Student: The target is an acyl carrier protein from Cytobacillus.

Target sequence: MDKKCISKKIDAVIKKELNLNDDFVLNHENNFVETLGLDSLMLVNLLVAFENDPLLQLNIAGLTYEDLENINTLTDYVLNQSKRS

Starting minibinder: SEEEEEEYRKALRDALLQVKEVLEEVYEENDGKLSRRVRKKLFRLFLKWLFKAIRIIKEGAREGKSLEEIKEEVEEAVEEVEEEIKEVVEAENQ

This is the structural model for those sequences.
Amino acid sequence: MDKKCISKKIDAVIKKELNLNDDFVLNHENNFVETLGLDSLMLVNLLVAFENDPLLQLNIAGLTYEDLENINTLTDYVLNQSKRS
Amino acid sequence: SEEEEEEYRKALRDALLQVKEVLEEVYEENDGKLSRRVRKKLFRLFLKWLFKAIRIIKEGAREGKSLEEIKEEVEEAVEEVEEEIKEVVEAENQ
Repeated sequence: MDKKCISKKIDAVIKKELNLNDDFVLNHENNFVETLGLDSLMLVNLLVAFENDPLLQLNIAGLTYEDLENINTLTDYVLNQSKRS
Repeated sequence: SEEEEEEYRKALRDALLQVKEVLEEVYEENDGKLSRRVRKKLFRLFLKWLFKAIRIIKEGAREGKSLEEIKEEVEEAVEEVEEEIKEVVEAENQ
């Protein structure tokens, strides 16, 4: 799976979980927690959704704080998570 | 091993769901209208707990602790954050 597919899926999951329109523009370099004003419950729901997504299958136990900074860093983490586990 | 990694993922997911249930309860008891200040405090508590739980798993596995010992330590961290969450909300209602 390539980087563009993963980042597109992360973008879509975020929009679905936060009830944002498909045409809403997310800047993948901006801190999405701050930009979207996420609270703790929203973040838990996102992490679970990322874990349950069959393409992403996010390994939450391997995360660092820096991996959650923006969509690009999370995409890089997903691409490389099998190497880290 | 792959089996151990799956057990660690499951333990963390179970702990996440426990913390989620407390957060849902707190939001429901306050009609989903916690102040921005309280929501920020809860967010910081959640992140602190999350990375503490991840550290417990990684360090426990590296140190050769049993899965049961690791689960117990994660559960203790869950209980601590759940108490902290309730205290933050109660202090706001004072």

Tutor: All structures and binding effects here are computed estimates, and confirming them would take experiments.

Student: Could Glu24Gln boost the binder's affinity for the target?

Tutor: No, predicted binding stays about level, so the starting design remains the parent sequence. Both side chains rest against target Leu41 from the binder's first helix, suggesting that this contact doesn't need a negative charge.

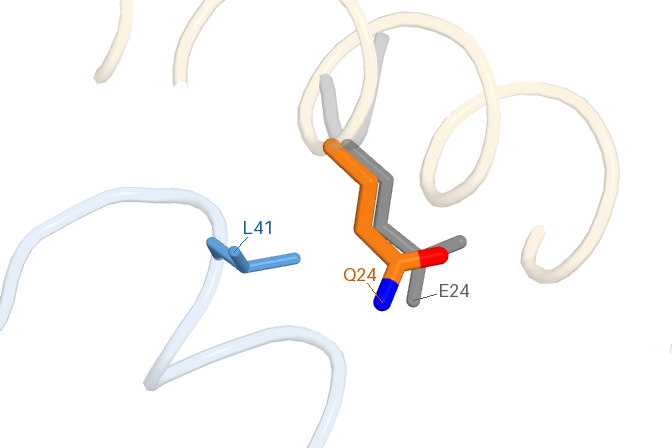
Glu24Gln beside target Leu41, with the old side chain gray, the new one orange and target residues blue. Throughout, dashed lines are the polar contacts of just the one model drawn; the text goes by what most predictions agree on, which may be fewer bonds.

Student: Can you tell me whether Leu16Phe improves or worsens binding?

Tutor: It is predicted to worsen it greatly. Binder Leu16, in the first helix, sits against target Ile60, and with phenylalanine there is no reliable model of the complex. Both are hydrophobic, so the larger, rigid ring may simply not fit.

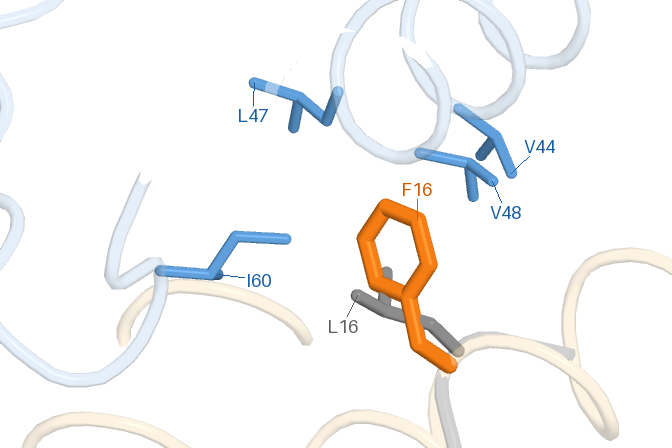
Leu16Phe among target Val44, Leu47, Val48 and Ile60.

Student: Is the candidate with Arg9Val and Leu42Val a stronger binder than the parent sequence, or a weaker one?

Tutor: Neither; it is modelled to bind about equally and isn't kept. In the first helix, Arg9 leans on target Asn59, while valine only grazes Asn59 and Glu51. Position 42, in the second helix, hardly reaches target Ser40 either way. Binder Phe46 also loses contact with target Leu47, at no evident cost.

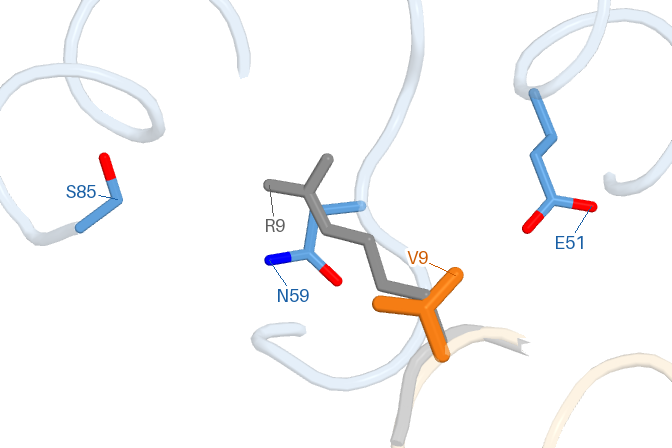
Arg9Val near target Glu51, Asn59 and Ser85.

Student: What consequence do Arg13Val, Leu17Val and Leu47Arg together have for binding?

Tutor: Predicted binding becomes weaker. In the first helix, position 13 still meets target Glu51, but position 17 loses its faint touch on target Val48. In the second, Arg47 lies against target Tyr65 and hydrogen-bonds to it, where leucine only brushes it. Binder Arg9 also gains a salt bridge to target Glu51, so the contacts don't readily explain the decline.

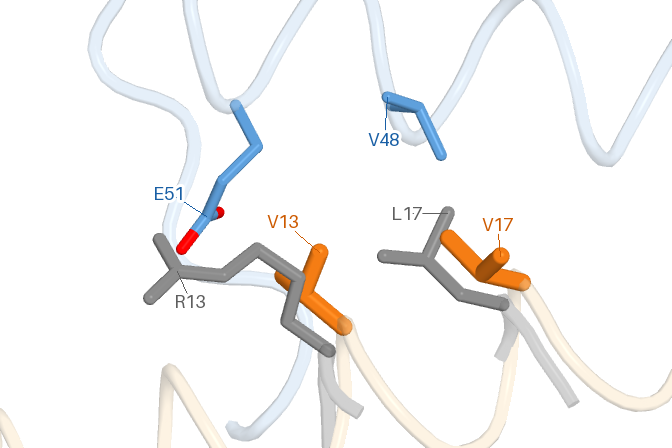
Arg13Val and Leu17Val with target Val48 and Glu51.

Student: What is the expected affinity change for Lys20Arg with Val38Leu?

Tutor: An increase is expected, and this candidate becomes the parent sequence. Arg20, in the first helix, keeps lysine's contact with target Val44 and hydrogen bond to Asn45, and also reaches target Leu41. Position 38, in the second helix, has no lasting target contact either way, while binder Lys58 gains a hydrogen bond to the backbone of target Gly62. Arginine's broader tip may cover the target helix better, though either edit could be responsible.

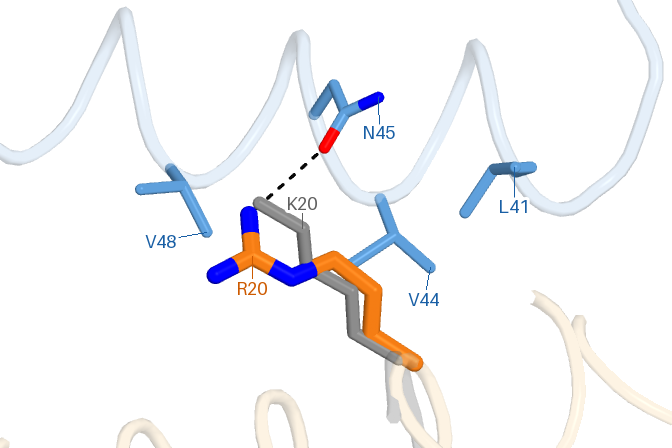
Lys20Arg with target Leu41, Val44, Asn45 and Val48.

Student: I only have budget for candidates that improve binding. Does one with Leu12Pro, Leu16Gln and Tyr27Trp qualify?

Tutor: It doesn't; predicted binding falls sharply, and no dependable complex emerges. In the parent sequence, Leu12 covers target Ile60 and Ala61, Leu16 meets Ile60, and Tyr27 meets target Leu41. Proline could distort the first helix, glutamine brings polarity to a greasy patch, and tryptophan adds bulk, but their effects can't be separated.

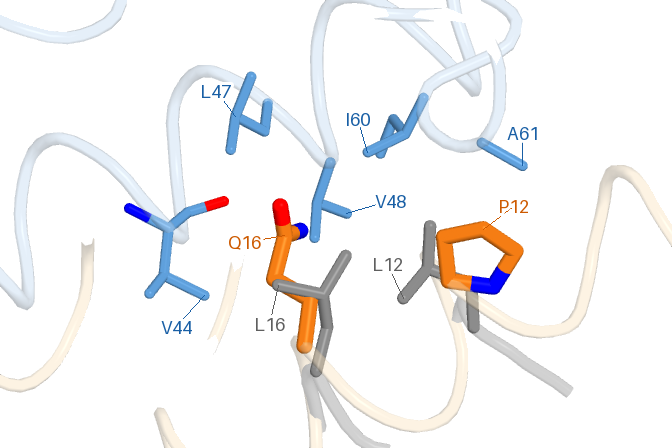
Leu16Gln and Leu12Pro laid onto the parent's pose, near target Val44, Leu47, Val48, Ile60 and Ala61.

Student: Could Arg9Trp boost affinity?

Tutor: No, it is predicted to reduce binding severely. Binder Arg9 hydrogen-bonds to the backbone of target Gln57 and rests on Asn59. Tryptophan instead lies on target Ile60 and Ala61, and binder Lys58 loses its bond to target Gly62. Since valine is tolerated here, the likelier problem is a big ring crowding the patch that binder Leu12 occupies.

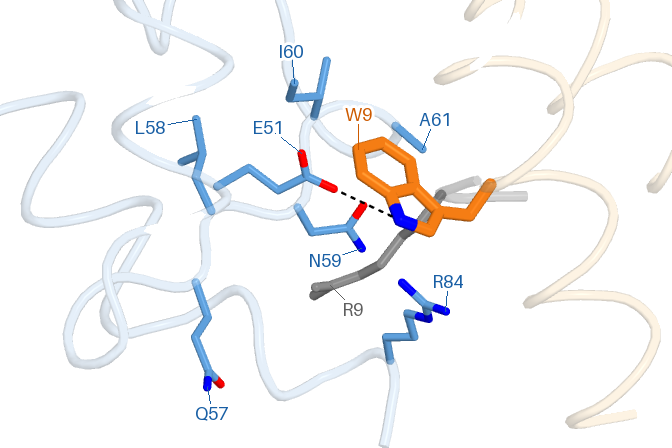
Arg9Trp with target residues including Gln57, Asn59, Ile60 and Ala61.

Student: Does Leu16Gln with Phe43Ile improve or worsen binding?

Tutor: It worsens predicted binding greatly, leaving the binder's placement uncertain. In the parent sequence, Leu16 touches target Ile60, and Phe43, in the second helix, spreads over target Val33, Leu38, Asp39, Ser40 and Leu43. Every candidate so far that replaces Leu16 fares badly, which casts suspicion on glutamine without clearing isoleucine.

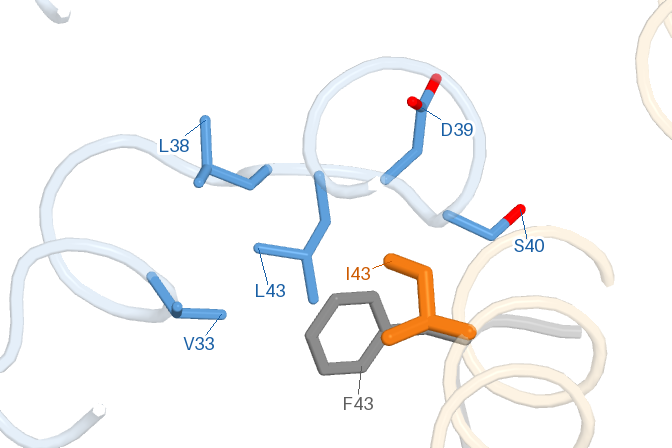
Phe43Ile laid onto the parent's pose, with target Val33, Leu38, Asp39, Ser40 and Leu43.

Student: Which better describes the candidate with Arg20Lys, Glu24Lys and Glu92Asp: stronger than the parent sequence, or weaker?

Tutor: Weaker, by prediction. Binder Lys20 holds on to target Val44 and Asn45 but gives up Leu41, and Lys24 only skims that leucine, where glutamate sits against it. Position 92, in the third helix, stays off the target. Thinner coverage of Leu41 may be the cause, even though binder Tyr27 gains contact with target Asp39.

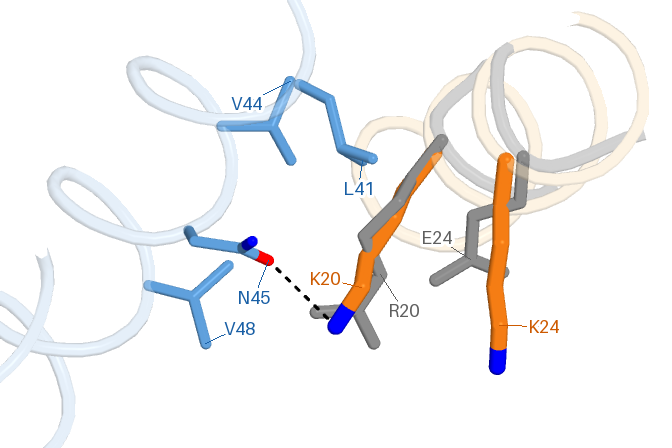
Arg20Lys and Glu24Lys with target Leu41, Val44, Asn45 and Val48.

Student: What do Leu12Trp and Arg20Ser do to binding?

Tutor: Computed binding becomes much weaker, with no trustworthy bound structure. Serine is probably too short to replace arginine across target Leu41, Val44 and Asn45, and tryptophan may be too large for leucine's place on target Ile60 and Ala61. Either could account for it.

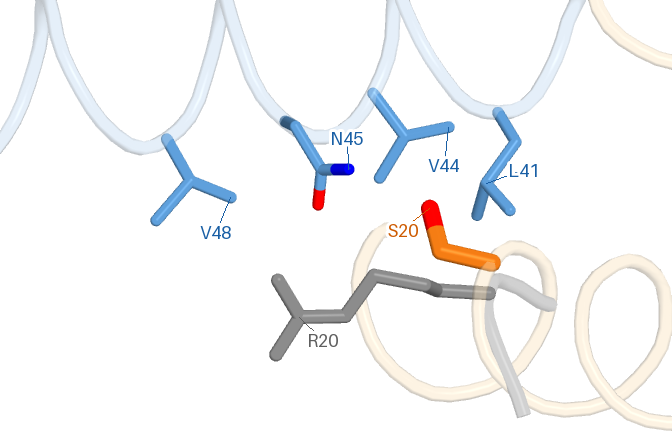
Arg20Ser laid onto the parent's pose, with target Leu41, Val44, Asn45 and Val48.

Student: What affinity change is expected from Arg9Leu with Phe43Gly?

Tutor: A large predicted decrease. Binder Leu9 lacks arginine's hydrogen bond to target Gln57, and Lys58 loses its bond to target Gly62. Gly43 only grazes target Ser40 and Leu43, vacating the ring's patch, although binder Leu47 now meets target Leu43. Glycine also tends to destabilize helices, making it a plausible but unproven cause.

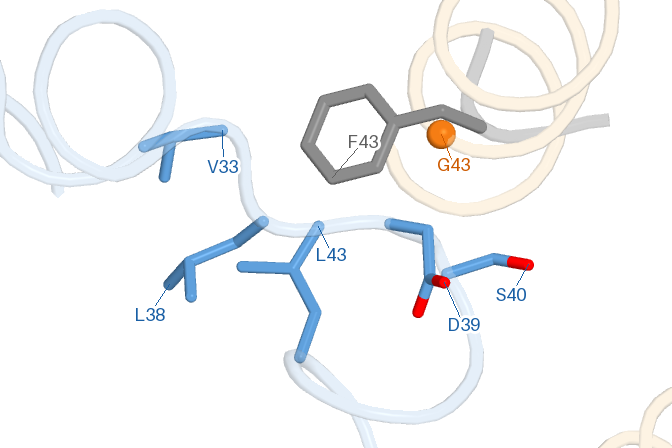
Phe43Gly with target Val33, Leu38, Asp39, Ser40 and Leu43.

Student: Does Lys58Leu qualify for my budget?

Tutor: It doesn't; predicted binding goes down. From the second helix, Lys58 rests on target Gly62 and hydrogen-bonds to the backbone of Gly62 and Leu63. Leucine's side chain can't make such bonds and only brushes target Ala61. This exposed backbone seems to suit a long hydrogen-bond donor.

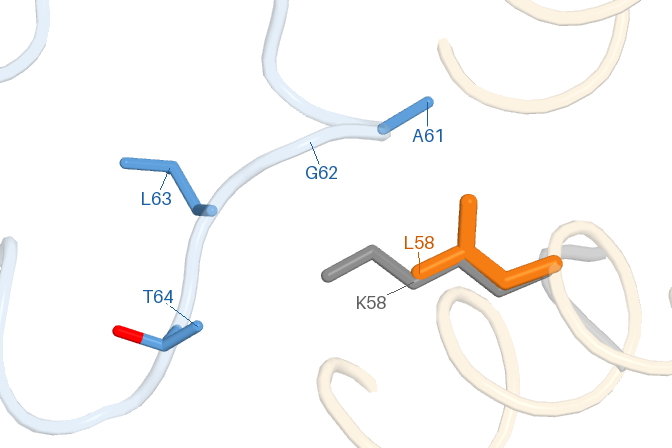
Lys58Leu near target Ala61, Gly62, Leu63 and Thr64.

Student: Could Arg20Leu with Tyr27Trp boost affinity?

Tutor: No, modelled binding drops steeply, and the binder has no convincing placement. Leucine can't reproduce Arg20's hydrogen bond to target Asn45, and tryptophan may fit poorly where Tyr27 meets target Leu41. Neither edit appears alone, so their shares are unknown.

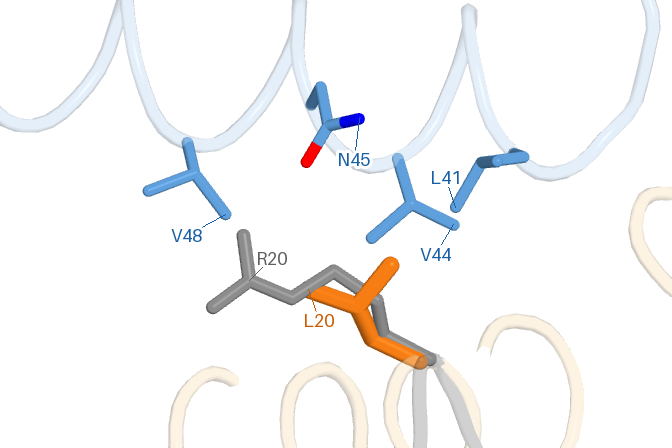
Arg20Leu with target Leu41, Val44, Asn45 and Val48.

Student: Can you tell me whether Phe43Leu improves or worsens binding?

Tutor: It improves predicted binding, and this candidate becomes the parent sequence. Leucine touches target Val33, Leu38, Asp39, Ser40 and Leu43 much more lightly than the ring does, while binder Leu47 settles against target Leu43. Lighter contact doesn't itself explain a gain. Perhaps leucine lets the helix sit more comfortably while still supplying hydrophobic bulk that glycine lacks.

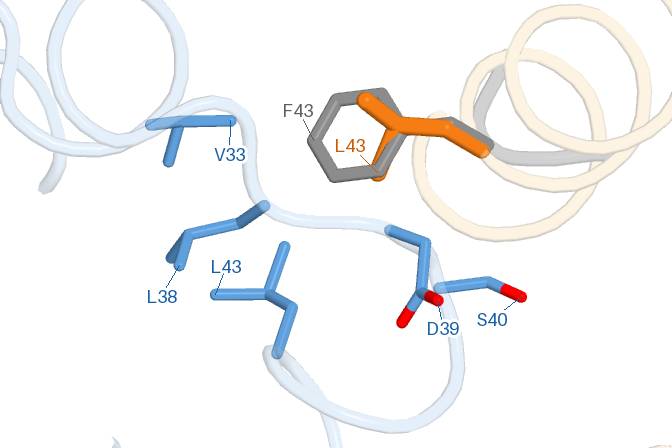
Phe43Leu with target Val33, Leu38, Asp39, Ser40 and Leu43.

Student: Is the Asp14Asn candidate a stronger binder or a weaker one?

Tutor: Neither; it is predicted to bind about equally, so the parent sequence stands. Position 14 is in the first helix, but neither side chain makes lasting contact with the target.

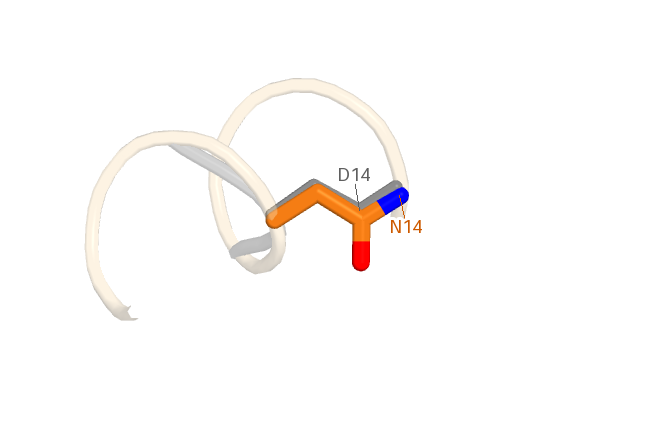
Asp14Asn, with no target residue close enough to draw.

Student: What consequence do Glu5Met, Leu23Glu and Glu24Asp have?

Tutor: Predicted binding becomes far weaker. All lie in the first helix. Met5 just reaches target Asn59, which glutamate doesn't. Glu23 trades leucine's packing against target Ser40 for a hydrogen bond, and the shorter Asp24 nearly loses target Leu41. Binder Leu43 gains contact with Ser40. Partly burying a charge at 23 may cost more than the new bond repays, though that edit isn't isolated.

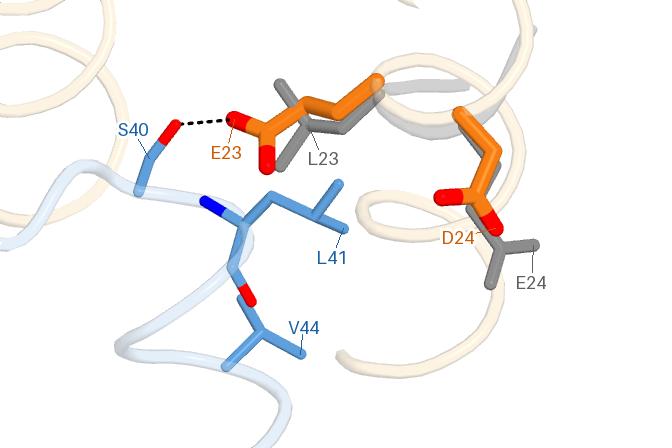
Leu23Glu and Glu24Asp with target Ser40, Leu41 and Val44.

Student: What is the expected affinity change with Glu4Lys, Leu12Met and Leu47Lys?

Tutor: A predicted increase, making this the parent sequence. Position 4, in the first helix, stays clear of the target, and Met12 keeps leucine's contacts with target Ile60 and Ala61. Lys47 only skims target Leu43 and Tyr65, giving up leucine's closer fit on the former, while binder Leu50 gains contact with target Leu47. Flexible methionine may fit better, or the added positive charge may suit this acidic target, but no single edit can take the credit.

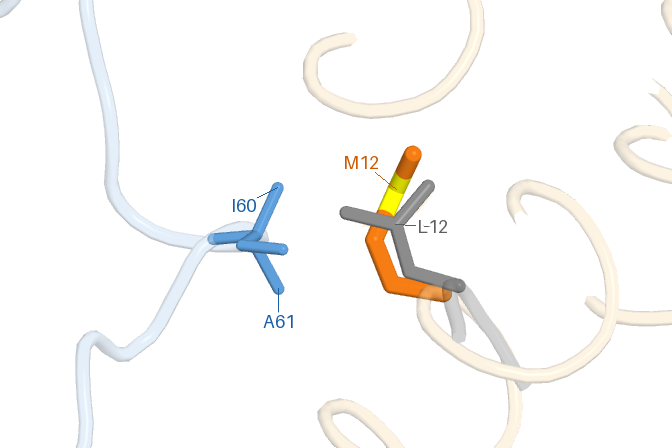
Leu12Met beside target Ile60 and Ala61.

Student: Does Lys48Pro with Ile54Thr earn a place in my budget?

Tutor: It doesn't; computed binding is roughly flat. Both are in the second helix, where position 48 stays off the target. Thr54 keeps isoleucine's contact with target Ala61 and swaps packing against target Leu63 for a hydrogen bond to its backbone. Binder Leu43 gains target Ser40, but Tyr27 loses packing against target Asp39, Phe46 loses target Leu47, and Lys58 loses its bond to target Gly62. These changes may offset each other, though proline within a helix remains a folding risk.

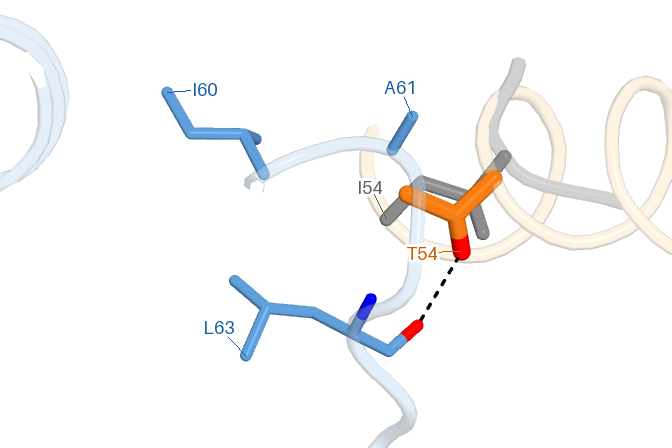
Ile54Thr with target Ile60, Ala61 and Leu63.

Student: Which design comes out best overall?

Tutor: The one carrying Glu4Lys, Leu12Met, Lys20Arg, Val38Leu, Phe43Leu and Leu47Lys. It is predicted to bind far better than the start, with a confidently modelled interface.

Final sequence: SEEKEEEYRKAMRDALLQVREVLEEVYEENDGKLSRRLRKKLLRLFKKWLFKAIRIIKEGAREGKSLEEIKEEVEEAVEEVEEEIKEVVEAENQ

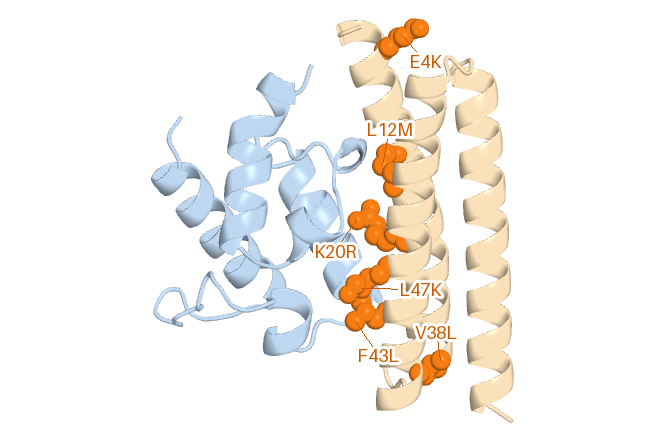
The whole final complex, with the target pale blue, the binder pale orange and side chains that differ from the start as orange spheres.

Student: So what does this target want from a binder?

Tutor: The predictions favor moderately sized hydrophobic side chains, bordered by long hydrogen-bond donors. On the binder's first helix, that means Met12 against target Ile60 and Ala61, Leu16 against Val44, and Leu23 against Ser40. Arginine is favored at 20, spanning target Leu41, Val44 and Asn45, and glutamate or glutamine serves at 24. Binder Arg13 forms a salt bridge with target Glu51, and Tyr27 hydrogen-bonds to target Asp39.

On the second helix, the predictions favor leucine over phenylalanine at 43, beside target Val33, and lysine over leucine at 58, where it bonds to the backbone of target Gly62 and Leu63. Binder Phe46 covers the target helix around Leu43 and Val44, and Phe51 covers target Leu63 to Tyr65, although no candidate replaces either ring. Binder Leu50, Ile54 and Ile57 extend that hydrophobic face.

The clearest things to avoid are the bulky rings of tryptophan at binder position 9 and phenylalanine at 16. With less certainty, because they come in combinations, the predictions also disfavor proline or tryptophan at 12, glutamine at 16, serine or leucine at 20, glutamate at 23, lysine or aspartate at 24, tryptophan at 27, and glycine or isoleucine at 43.